A leucine on one helix of the alkaline phosphatase synthesis transcriptional regulatory protein PhoP lies at the center of the site explored here, with a second leucine, a tyrosine and a lysine close by. The binder is a nanobody of 113 residues. All structures here are computed, and so is every judgment of whether a substitution strengthens, weakens or preserves binding.

Target sequence: MEVIARVKAQLRRCSEFNYNEKKHTETIVVGELKLDTNSCVIYKGDKPISITSIEYKLLLLLMGNPKKVFTKKQIFESVWNEPFYGDDNTIMVHISKLRDKIEEDSKNPVYLKTIRGLGYKFESKK

Starting nanobody: DVQLQASGGGSVQAGGSLRLSCVASQNISSFFLLGWYRQVPGSQRERVALIISRYDTYAGSVEGRFTISRDNAKNSIYLQMNNLKPEDSAVYYCRAFDDGNYWGQGTQVTVSS

Computed backbone of the complex, before any changes:
Amino acid sequence: MEVIARVKAQLRRCSEFNYNEKKHTETIVVGELKLDTNSCVIYKGDKPISITSIEYKLLLLLMGNPKKVFTKKQIFESVWNEPFYGDDNTIMVHISKLRDKIEEDSKNPVYLKTIRGLGYKFESKK
Amino acid sequence: DVQLQASGGGSVQAGGSLRLSCVASQNISSFFLLGWYRQVPGSQRERVALIISRYDTYAGSVEGRFTISRDNAKNSIYLQMNNLKPEDSAVYYCRAFDDGNYWGQGTQVTVSS
Repeated sequence: MEVIARVKAQLRRCSEFNYNEKKHTETIVVGELKLDTNSCVIYKGDKPISITSIEYKLLLLLMGNPKKVFTKKQIFESVWNEPFYGDDNTIMVHISKLRDKIEEDSKNPVYLKTIRGLGYKFESKK
Repeated sequence: DVQLQASGGGSVQAGGSLRLSCVASQNISSFFLLGWYRQVPGSQRERVALIISRYDTYAGSVEGRFTISRDNAKNSIYLQMNNLKPEDSAVYYCRAFDDGNYWGQGTQVTVSS
């Protein structure tokens, strides 16, 4: 009974969506990257990109505030929820892996920028 | 593990105000994301207002009218909604996210013209 009702509700939503073709959803968009905060998915163009929980938190923090330079301390304490003692390696590893996923050329990033001596910034436009 | 109870919804005329509350069953002060989403039948749940770590962000459609806040002593998140419009009518869900992803049961907001 309950399962059938949920299936019918899902089919109706799909039908309504197809009728309207596109429905604007609230996402965080920077250039070709779209972070869907509902489903914990990021898209590059139309392609979904598999990301880890840490990468999702990094993207939420940075893309949610695209004009802000986040210090290594701010990133670490926000994402790992632990005191930062100056160990850069953890952040750098995750930034590198994230660049491999979202940048066209991870060695020349256009989205996830290092601000020398300060931290990291997500660019707000292409 | 974490249970969220949303309340404060109701019916109001356009231009009116409502304040939503979400109470957590345990301490959520260190959670990475706290916030409010809304859903109209037949649509996906959409972002309304979030506290990401300590940084607030809003959907463009509500910016300037809605204010998210928190009271860590009460394990609570609030959404002050001013100058409400019929298009704000939806079920509003609170969310807490860190290692786990937790949603409240929702509270209905209905804005009549």

Numbering runs sequentially along each chain, without an antibody numbering scheme. At the start, the nanobody's CDR1 and CDR2 loops meet around target Leu60, while CDR3 reaches target Thr37, Tyr56 and Lys57.

## Design 1

Does I52V+S53D give the target a stronger partner than the starting design? In binder CDR2, Ile52 rests on target Leu60 and Leu61, and Ser53 nestles against target Ser78 and hydrogen-bonds to it.

Prediction: No, a far weaker one, with no reliable bound structure. Valine offers the leucines less surface, and aspartate puts a charge in a snug, neutral contact. Either could be responsible.

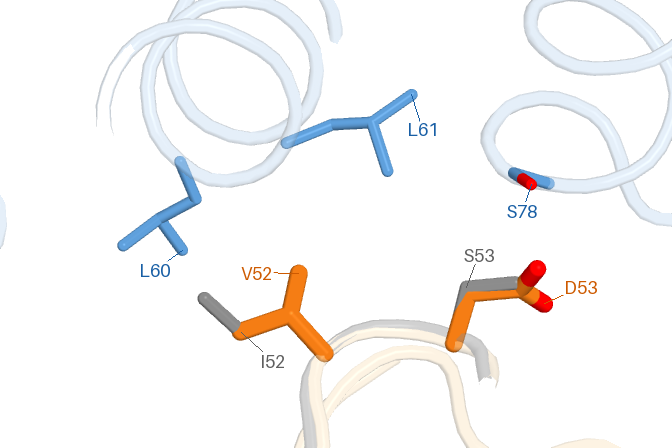
I52V+S53D is overlaid near target Leu60, Leu61 and Ser78, with old side chains gray, new ones orange and target residues blue. Here and below, any dashes link polar atoms that lie close in one sampled model; the description keeps to bonds found in a majority of the models.

## Design 2

Does R95K+F97W reduce the binder's affinity? In binder CDR3, Arg95 hydrogen-bonds to the backbone of target Thr37, and Phe97 leans on target Tyr56.

Prediction: No, it raises it, and this becomes the best design so far. Binder Lys95 keeps the backbone bond, while Trp97 spreads across target Cys40, Tyr56, Lys57 and Leu60. The larger ring probably buries more nonpolar surface, though neither substitution is tried alone.

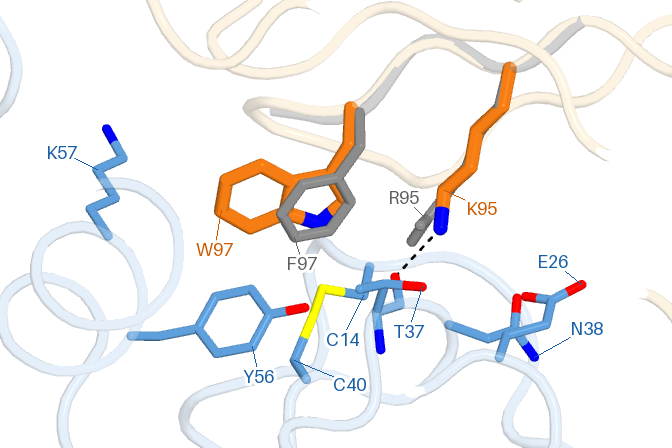
R95K+F97W is overlaid near target Thr37, Cys40, Tyr56 and Lys57.

## Design 3

What's the binding verdict on L33W+I52V+D99E? Binder Leu33, in CDR1, touches target Leu60, and binder Ile52 touches target Leu60 and Leu61. Asp99, in CDR3, has no lasting contact.

Prediction: Unfavorable, with much weaker binding. Binder Trp33 meets target Thr37 and Leu60 and hydrogen-bonds to target Tyr56. Val52 still reaches both leucines, and Glu99 bonds to target Ser53 and Lys57. But the nanobody shifts, binder Trp97 leaves target Leu60, and binder Asp98 loses its salt bridge to target Lys57. The bulk of Trp33 may be pushing the interface out of register.

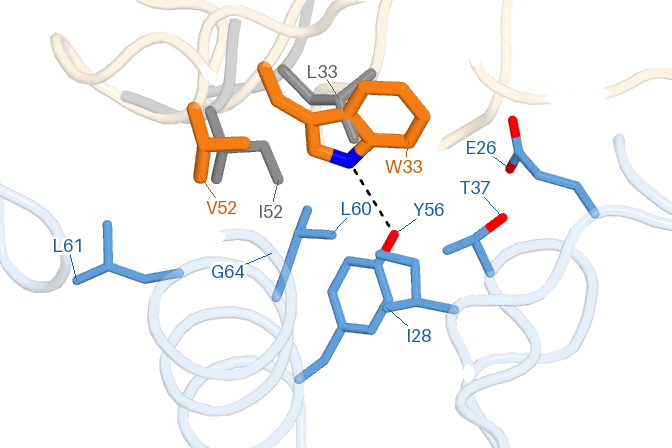
L33W and I52V appear with target Thr37, Tyr56, Leu60 and Leu61.

## Design 4

Is the T57N+K95R variant a better binder than the best design so far? Binder Thr57, in CDR2, sits against target Gly64 and hydrogen-bonds to its backbone, while binder Lys95 bonds to the backbone of target Thr37.

Prediction: No, comparable, so it is not kept. Both backbone bonds survive. Binder Arg47 gains a salt bridge to target Glu26, while some packing is lost elsewhere. Arginine apparently serves about as well as lysine, which points to Trp97 as the likelier source of the earlier gain.

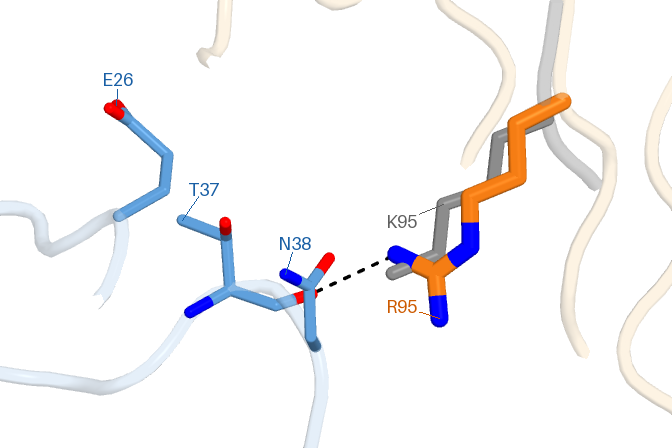
K95R appears with target Glu26, Thr37 and Asn38.

## Design 5

Is L50F+I52W+D99Y worth synthesizing for tighter binding? In binder CDR2, Leu50 grazes target Ile28, and Ile52 lies on target Leu60 and Leu61. Binder Asp99 holds nothing steadily.

Prediction: No, it probably binds far worse, and no dependable pose emerges. The two larger rings in CDR2 may crowd the surface facing the leucines, but the three substitutions cannot be separated.

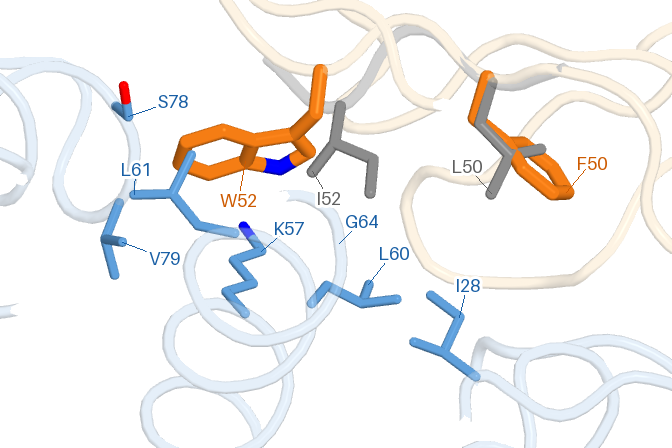
L50F and I52W are overlaid near target Ile28, Leu60 and Leu61.

## Design 6

Is F32M+G100A+Y102F likely to make the binder stickier? Binder Phe32, in CDR1, lies against target Lys57 and Leu60. Gly100 and Tyr102, in CDR3, make no stable contact.

Prediction: No, likely unchanged, and the best design so far stands. Binder Met32 covers the same residues plus target Leu61, while Ala100 and Phe102 stay unengaged. Elsewhere, gains at target Thr25 and Lys57 accompany losses at target Gly64 and Gln74. A long, flexible, nonpolar side chain seems able to stand in for the ring.

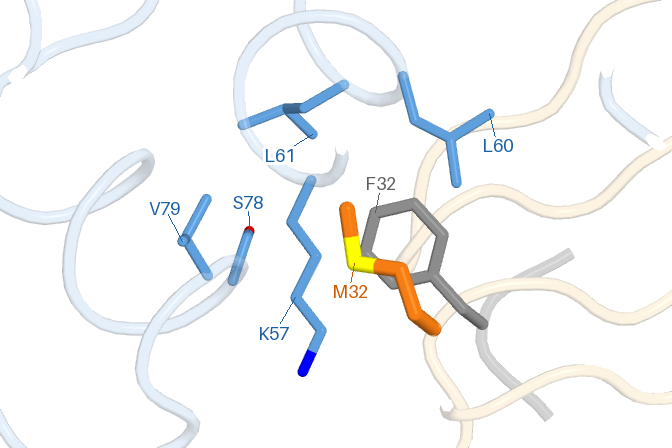
F32M appears with target Lys57, Leu60 and Leu61.

## Design 7

Does D99E+G100A make a stronger partner than the best design so far? Neither Asp99 nor Gly100 in binder CDR3 touches the target consistently.

Prediction: Yes, a stronger partner, and both substitutions carry forward. Binder Glu99 hydrogen-bonds to target Ser53 and forms a salt bridge with target Lys57, although binder Trp97 slips off target Leu60. Ala100 remains unengaged, so glutamate's longer reach is the likelier cause. The same Glu99 contacts appear in design 3, where the accompanying substitutions presumably outweigh them.

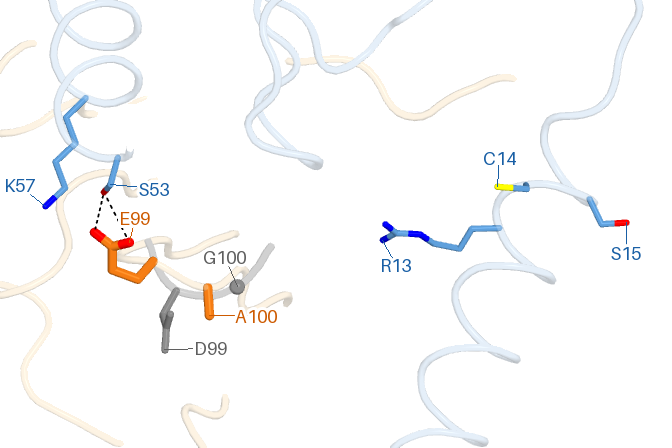
D99E+G100A appears with target Arg13, Ser53 and Lys57.

## Design 8

Does F32Y+L33V lower affinity? Both of these binder CDR1 residues cover target Leu60, and Phe32 also touches target Lys57.

Prediction: No, it leaves affinity about as it is, and the pair is set aside. Binder Tyr32 keeps its packing, adds target Val79 and hydrogen-bonds to the backbone of target Lys57. The shorter Val33 only brushes target Leu60, so a gain and a loss may be cancelling.

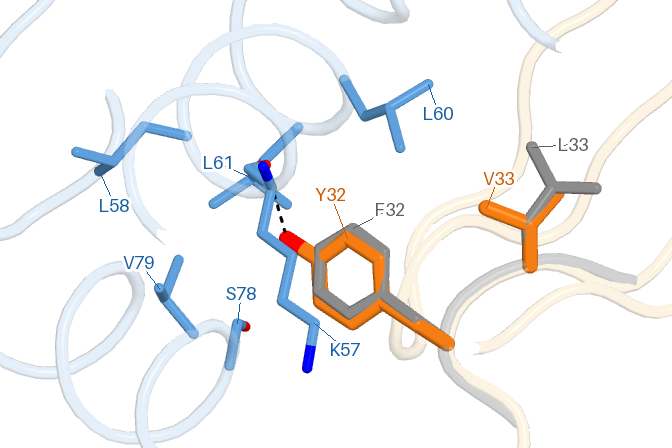
F32Y+L33V is overlaid near target Lys57, Leu60 and Val79.

## Design 9

What's the verdict on D56P+E99G+A100L? Binder Asp56, in CDR2, skims target Asn65. Binder Glu99 bonds to target Ser53 and Lys57, and binder Ala100 has no regular contact.

Prediction: Favorable, with stronger binding, making this the best design so far. The backbone of binder Pro56 hydrogen-bonds to target Asn65, and binder Lys95 gains a bond to target Asn38. Gly99 lightly touches target Arg13 and Cys14, and Leu100 grazes target Glu16. Binder positions 98 and 99 both lose their salt bridges to target Lys57, and some packing goes too, so contacts explain the gain only in part. Proline may steady CDR2 while glycine lets CDR3 resettle.

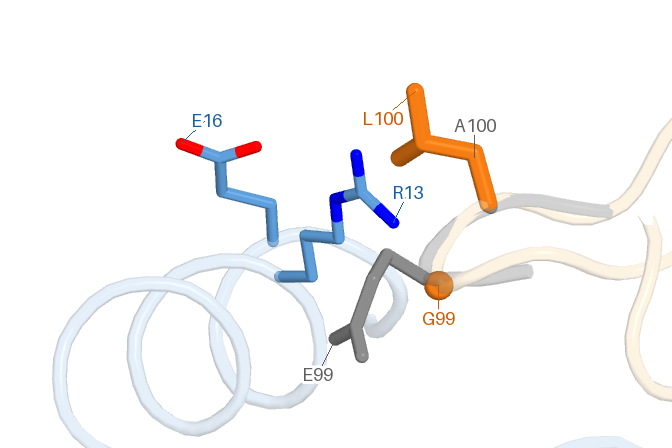
E99G and A100L are overlaid near target Arg13 and Glu16.

## Design 10

Is Y55F+N101S the better binder here? Binder Tyr55, in CDR2, lies against target Leu61, Lys68 and Phe70. Asn101, in CDR3, hydrogen-bonds to the backbone of target Asn38.

Prediction: No, worse, so it is dropped. Binder Phe55 keeps the packing and adds target Gln74, but Ser101 hardly reaches target Asn38. The missing backbone bond could be the cost, as could the loss of tyrosine's hydroxyl beside polar neighbors.

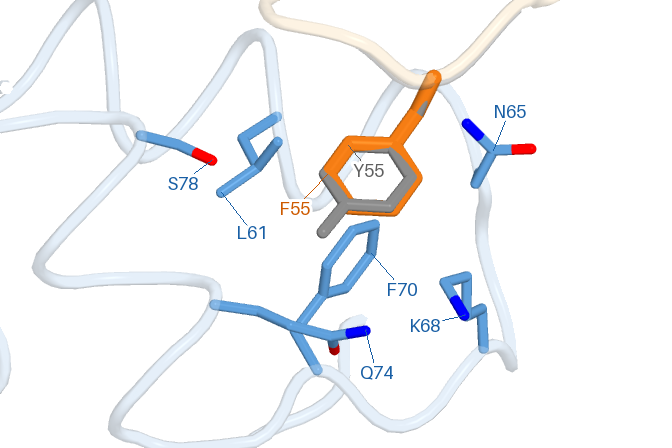
Y55F appears with target Leu61, Lys68, Phe70 and Gln74.

## Design 11

Would F32R+W97V be worth making if the goal is tighter binding? Binder Phe32 rests on target Lys57 and Leu60, and binder Trp97 on target Tyr56 and Lys57.

Prediction: No, it probably binds much worse, and the complex cannot be modelled with confidence. Both rings flanking target Lys57 disappear. Arginine likely brings positive charge close to that lysine, and valine is probably too small to replace tryptophan.

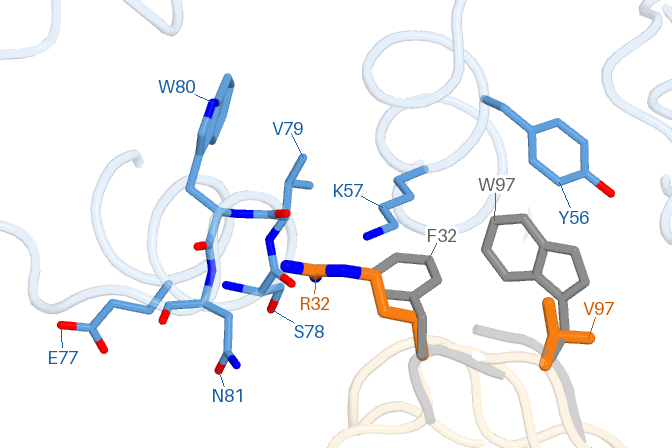
F32R+W97V is overlaid near target Tyr56, Lys57 and Val79.

## Design 12

Is Y55W+T57N+N101T likely to stick more tightly? Binder Tyr55 touches target Leu61, Lys68 and Phe70. Binder Thr57 and Asn101 bond to the backbones of target Gly64 and Asn38, respectively.

Prediction: No, likely about the same, and nothing carries forward. Binder Trp55 adds target Gln74, and Asn57 keeps its bond. Thr101 loses contact and binder Pro56 loses its bond to target Asn65, while binder Arg47 pairs with target Glu26. The Asn101 bond thus looks dispensable or open to compensation, which cautions against blaming design 10 on its loss alone.

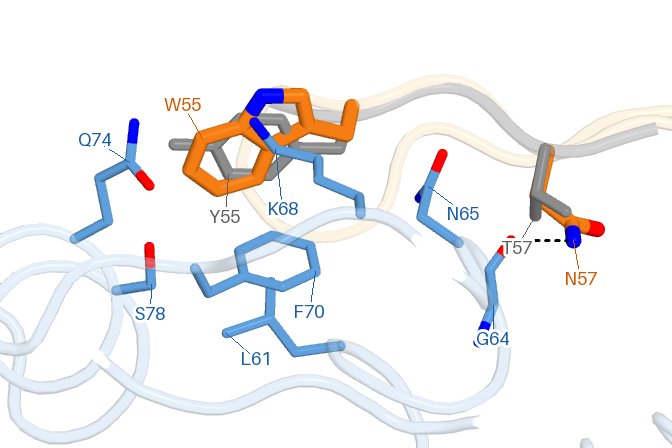
Y55W and T57N appear with target Leu61, Gly64, Lys68, Phe70 and Gln74.

## Design 13

Does F32L+D98E offer the target a stronger partner? Binder Phe32 covers target Lys57 and Leu60, and the backbone of Asp98, in CDR3, hydrogen-bonds to target Arg13.

Prediction: No, a far weaker one. Binder Leu32 touches the same residues, Glu98 trades the Arg13 bond for a salt bridge to target Lys57, and Trp97 regains target Cys40 and Leu60. However, binder Pro56 and Lys95 lose their bonds to target Asn65 and Asn38. These changes do not readily explain so large a drop, though leucine may fit less well than a ring or methionine.

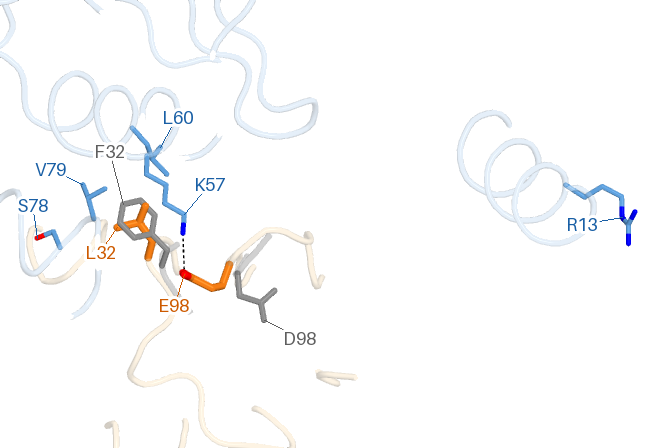
F32L+D98E appears with target Arg13, Lys57 and Leu60.

## Design 14

Does F32I+D98T weaken binding? In the best design so far, binder Phe32 meets target Lys57 and Leu60, and binder Asp98 bonds through its backbone to target Arg13.

Prediction: Yes, it weakens it greatly. Binder Ile32 touches only target Lys57, and Thr98 has no lasting contact. Binder Arg47 leaves target Ile28, and binder Pro56 loses its bond to target Asn65. Branching near the backbone may keep isoleucine from target Leu60, and threonine may reshape CDR3.

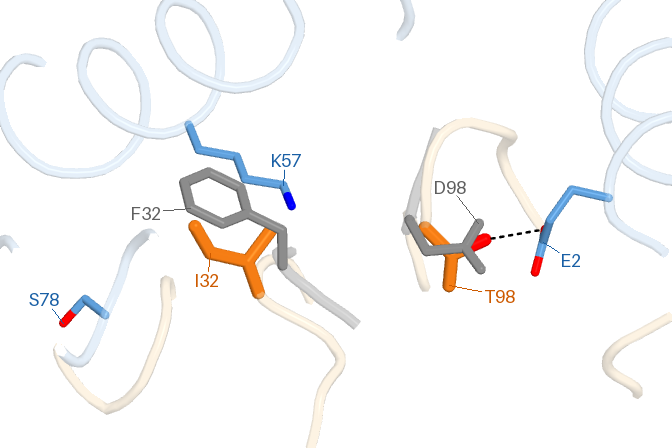
F32I+D98T is overlaid near target Glu2, Lys57 and Ser78.

## Design 15

How does R54N+D98Y fare for binding? Binder Arg54, in CDR2, just brushes target Gln74, while binder Asp98 makes its backbone bond to target Arg13.

Prediction: Unfavorably, with weaker binding. Neither new residue engages the target. Binder Trp97 regains target Cys40, but binder Pro56 and Lys95 lose their bonds to target Asn65 and Asn38. Every replacement of Asp98 loses the Arg13 bond, suggesting that aspartate helps position the loop, although it is never changed alone.

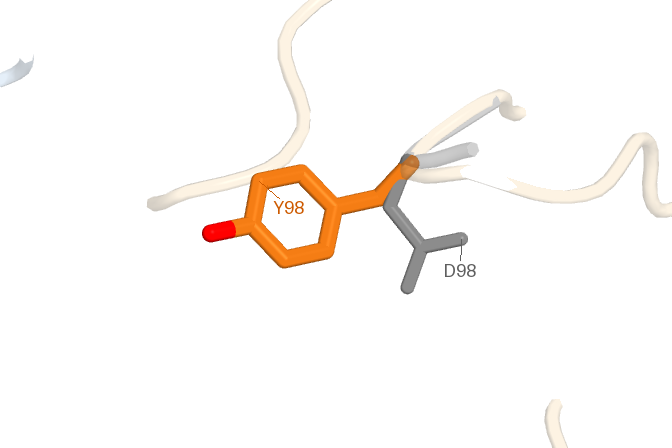
D98Y is overlaid with no target residue close enough to draw.

## Design 16

Is L50A+I52W a better binder than the best design so far? Binder Leu50 now grazes target Thr37, and binder Ile52 sits on target Leu60.

Prediction: No, worse. Binder Ala50 loses contact, while Trp52 spans target Leu60, Leu61 and Asn65 and bonds through its backbone to target Ser78. The pose moves, and despite some other gains, binder Leu33, Tyr37 and Arg47 lose their holds on target Leu60, Thr37 and Ile28, respectively. As in design 5, the tryptophan may be too bulky for this spot.

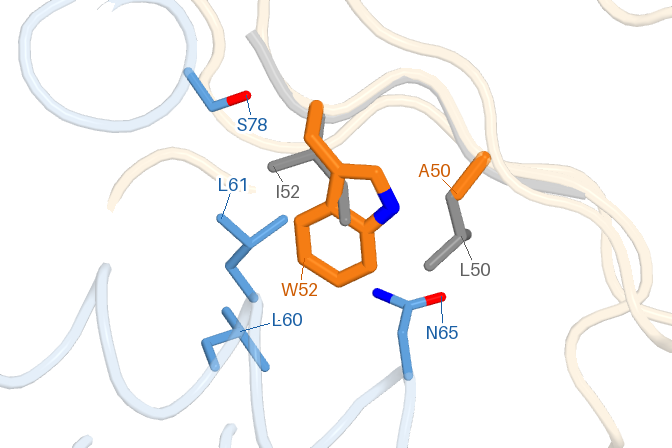
L50A+I52W is overlaid near target Leu60, Leu61, Asn65 and Ser78.

## What the target wants

The best overall is design 9, which differs from the start by D56P+R95K+F97W+D99G+G100L. It is predicted to bind far better than the starting nanobody, with a confidently modelled interface.

Final sequence: DVQLQASGGGSVQAGGSLRLSCVASQNISSFFLLGWYRQVPGSQRERVALIISRYPTYAGSVEGRFTISRDNAKNSIYLQMNNLKPEDSAVYYCKAWDGLNYWGQGTQVTVSS

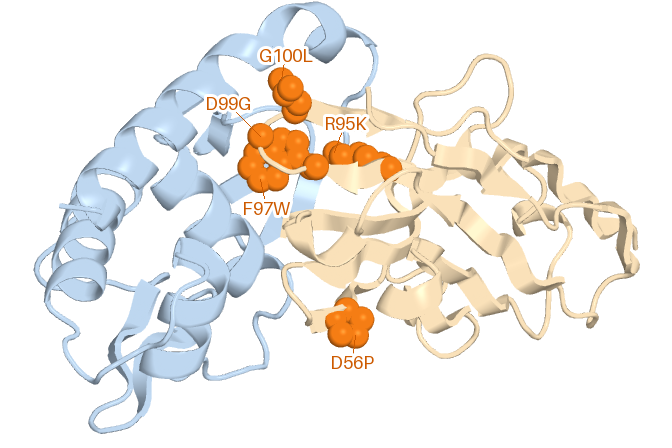
The final complex shows the target in pale blue and the binder in pale orange, with side chains that differ from the start as orange spheres.

The predictions favor a close nonpolar fit around target Leu60, supplied by binder Phe32, Leu33 and Ile52. Tyrosine and methionine also appear acceptable at 32. Large rings suit binder position 97, where tryptophan covers target Tyr56 and Lys57, and position 55, where tyrosine or perhaps tryptophan lies against target Leu61, Lys68 and Phe70.

Around this core, they favor well-placed hydrogen bonds. Binder Ser53 meets target Ser78, Pro56 meets target Asn65, and threonine or asparagine at 57 meets target Gly64. Lysine or arginine at binder position 95 reaches target Thr37, Asp98 reaches target Arg13, and Asn101 reaches target Asn38. Framework Tyr37 and Arg47 add support at target Glu26, Ile28 and Thr37. Salt bridges to target Lys57 seem optional.

The predictions discourage tryptophan at binder positions 33 and 52, valine at 52 or 97, aspartate at 53, arginine or branched side chains at 32, and replacing Asp98. Each warning rests on combined substitutions, so it applies more firmly to the combination than to any single residue.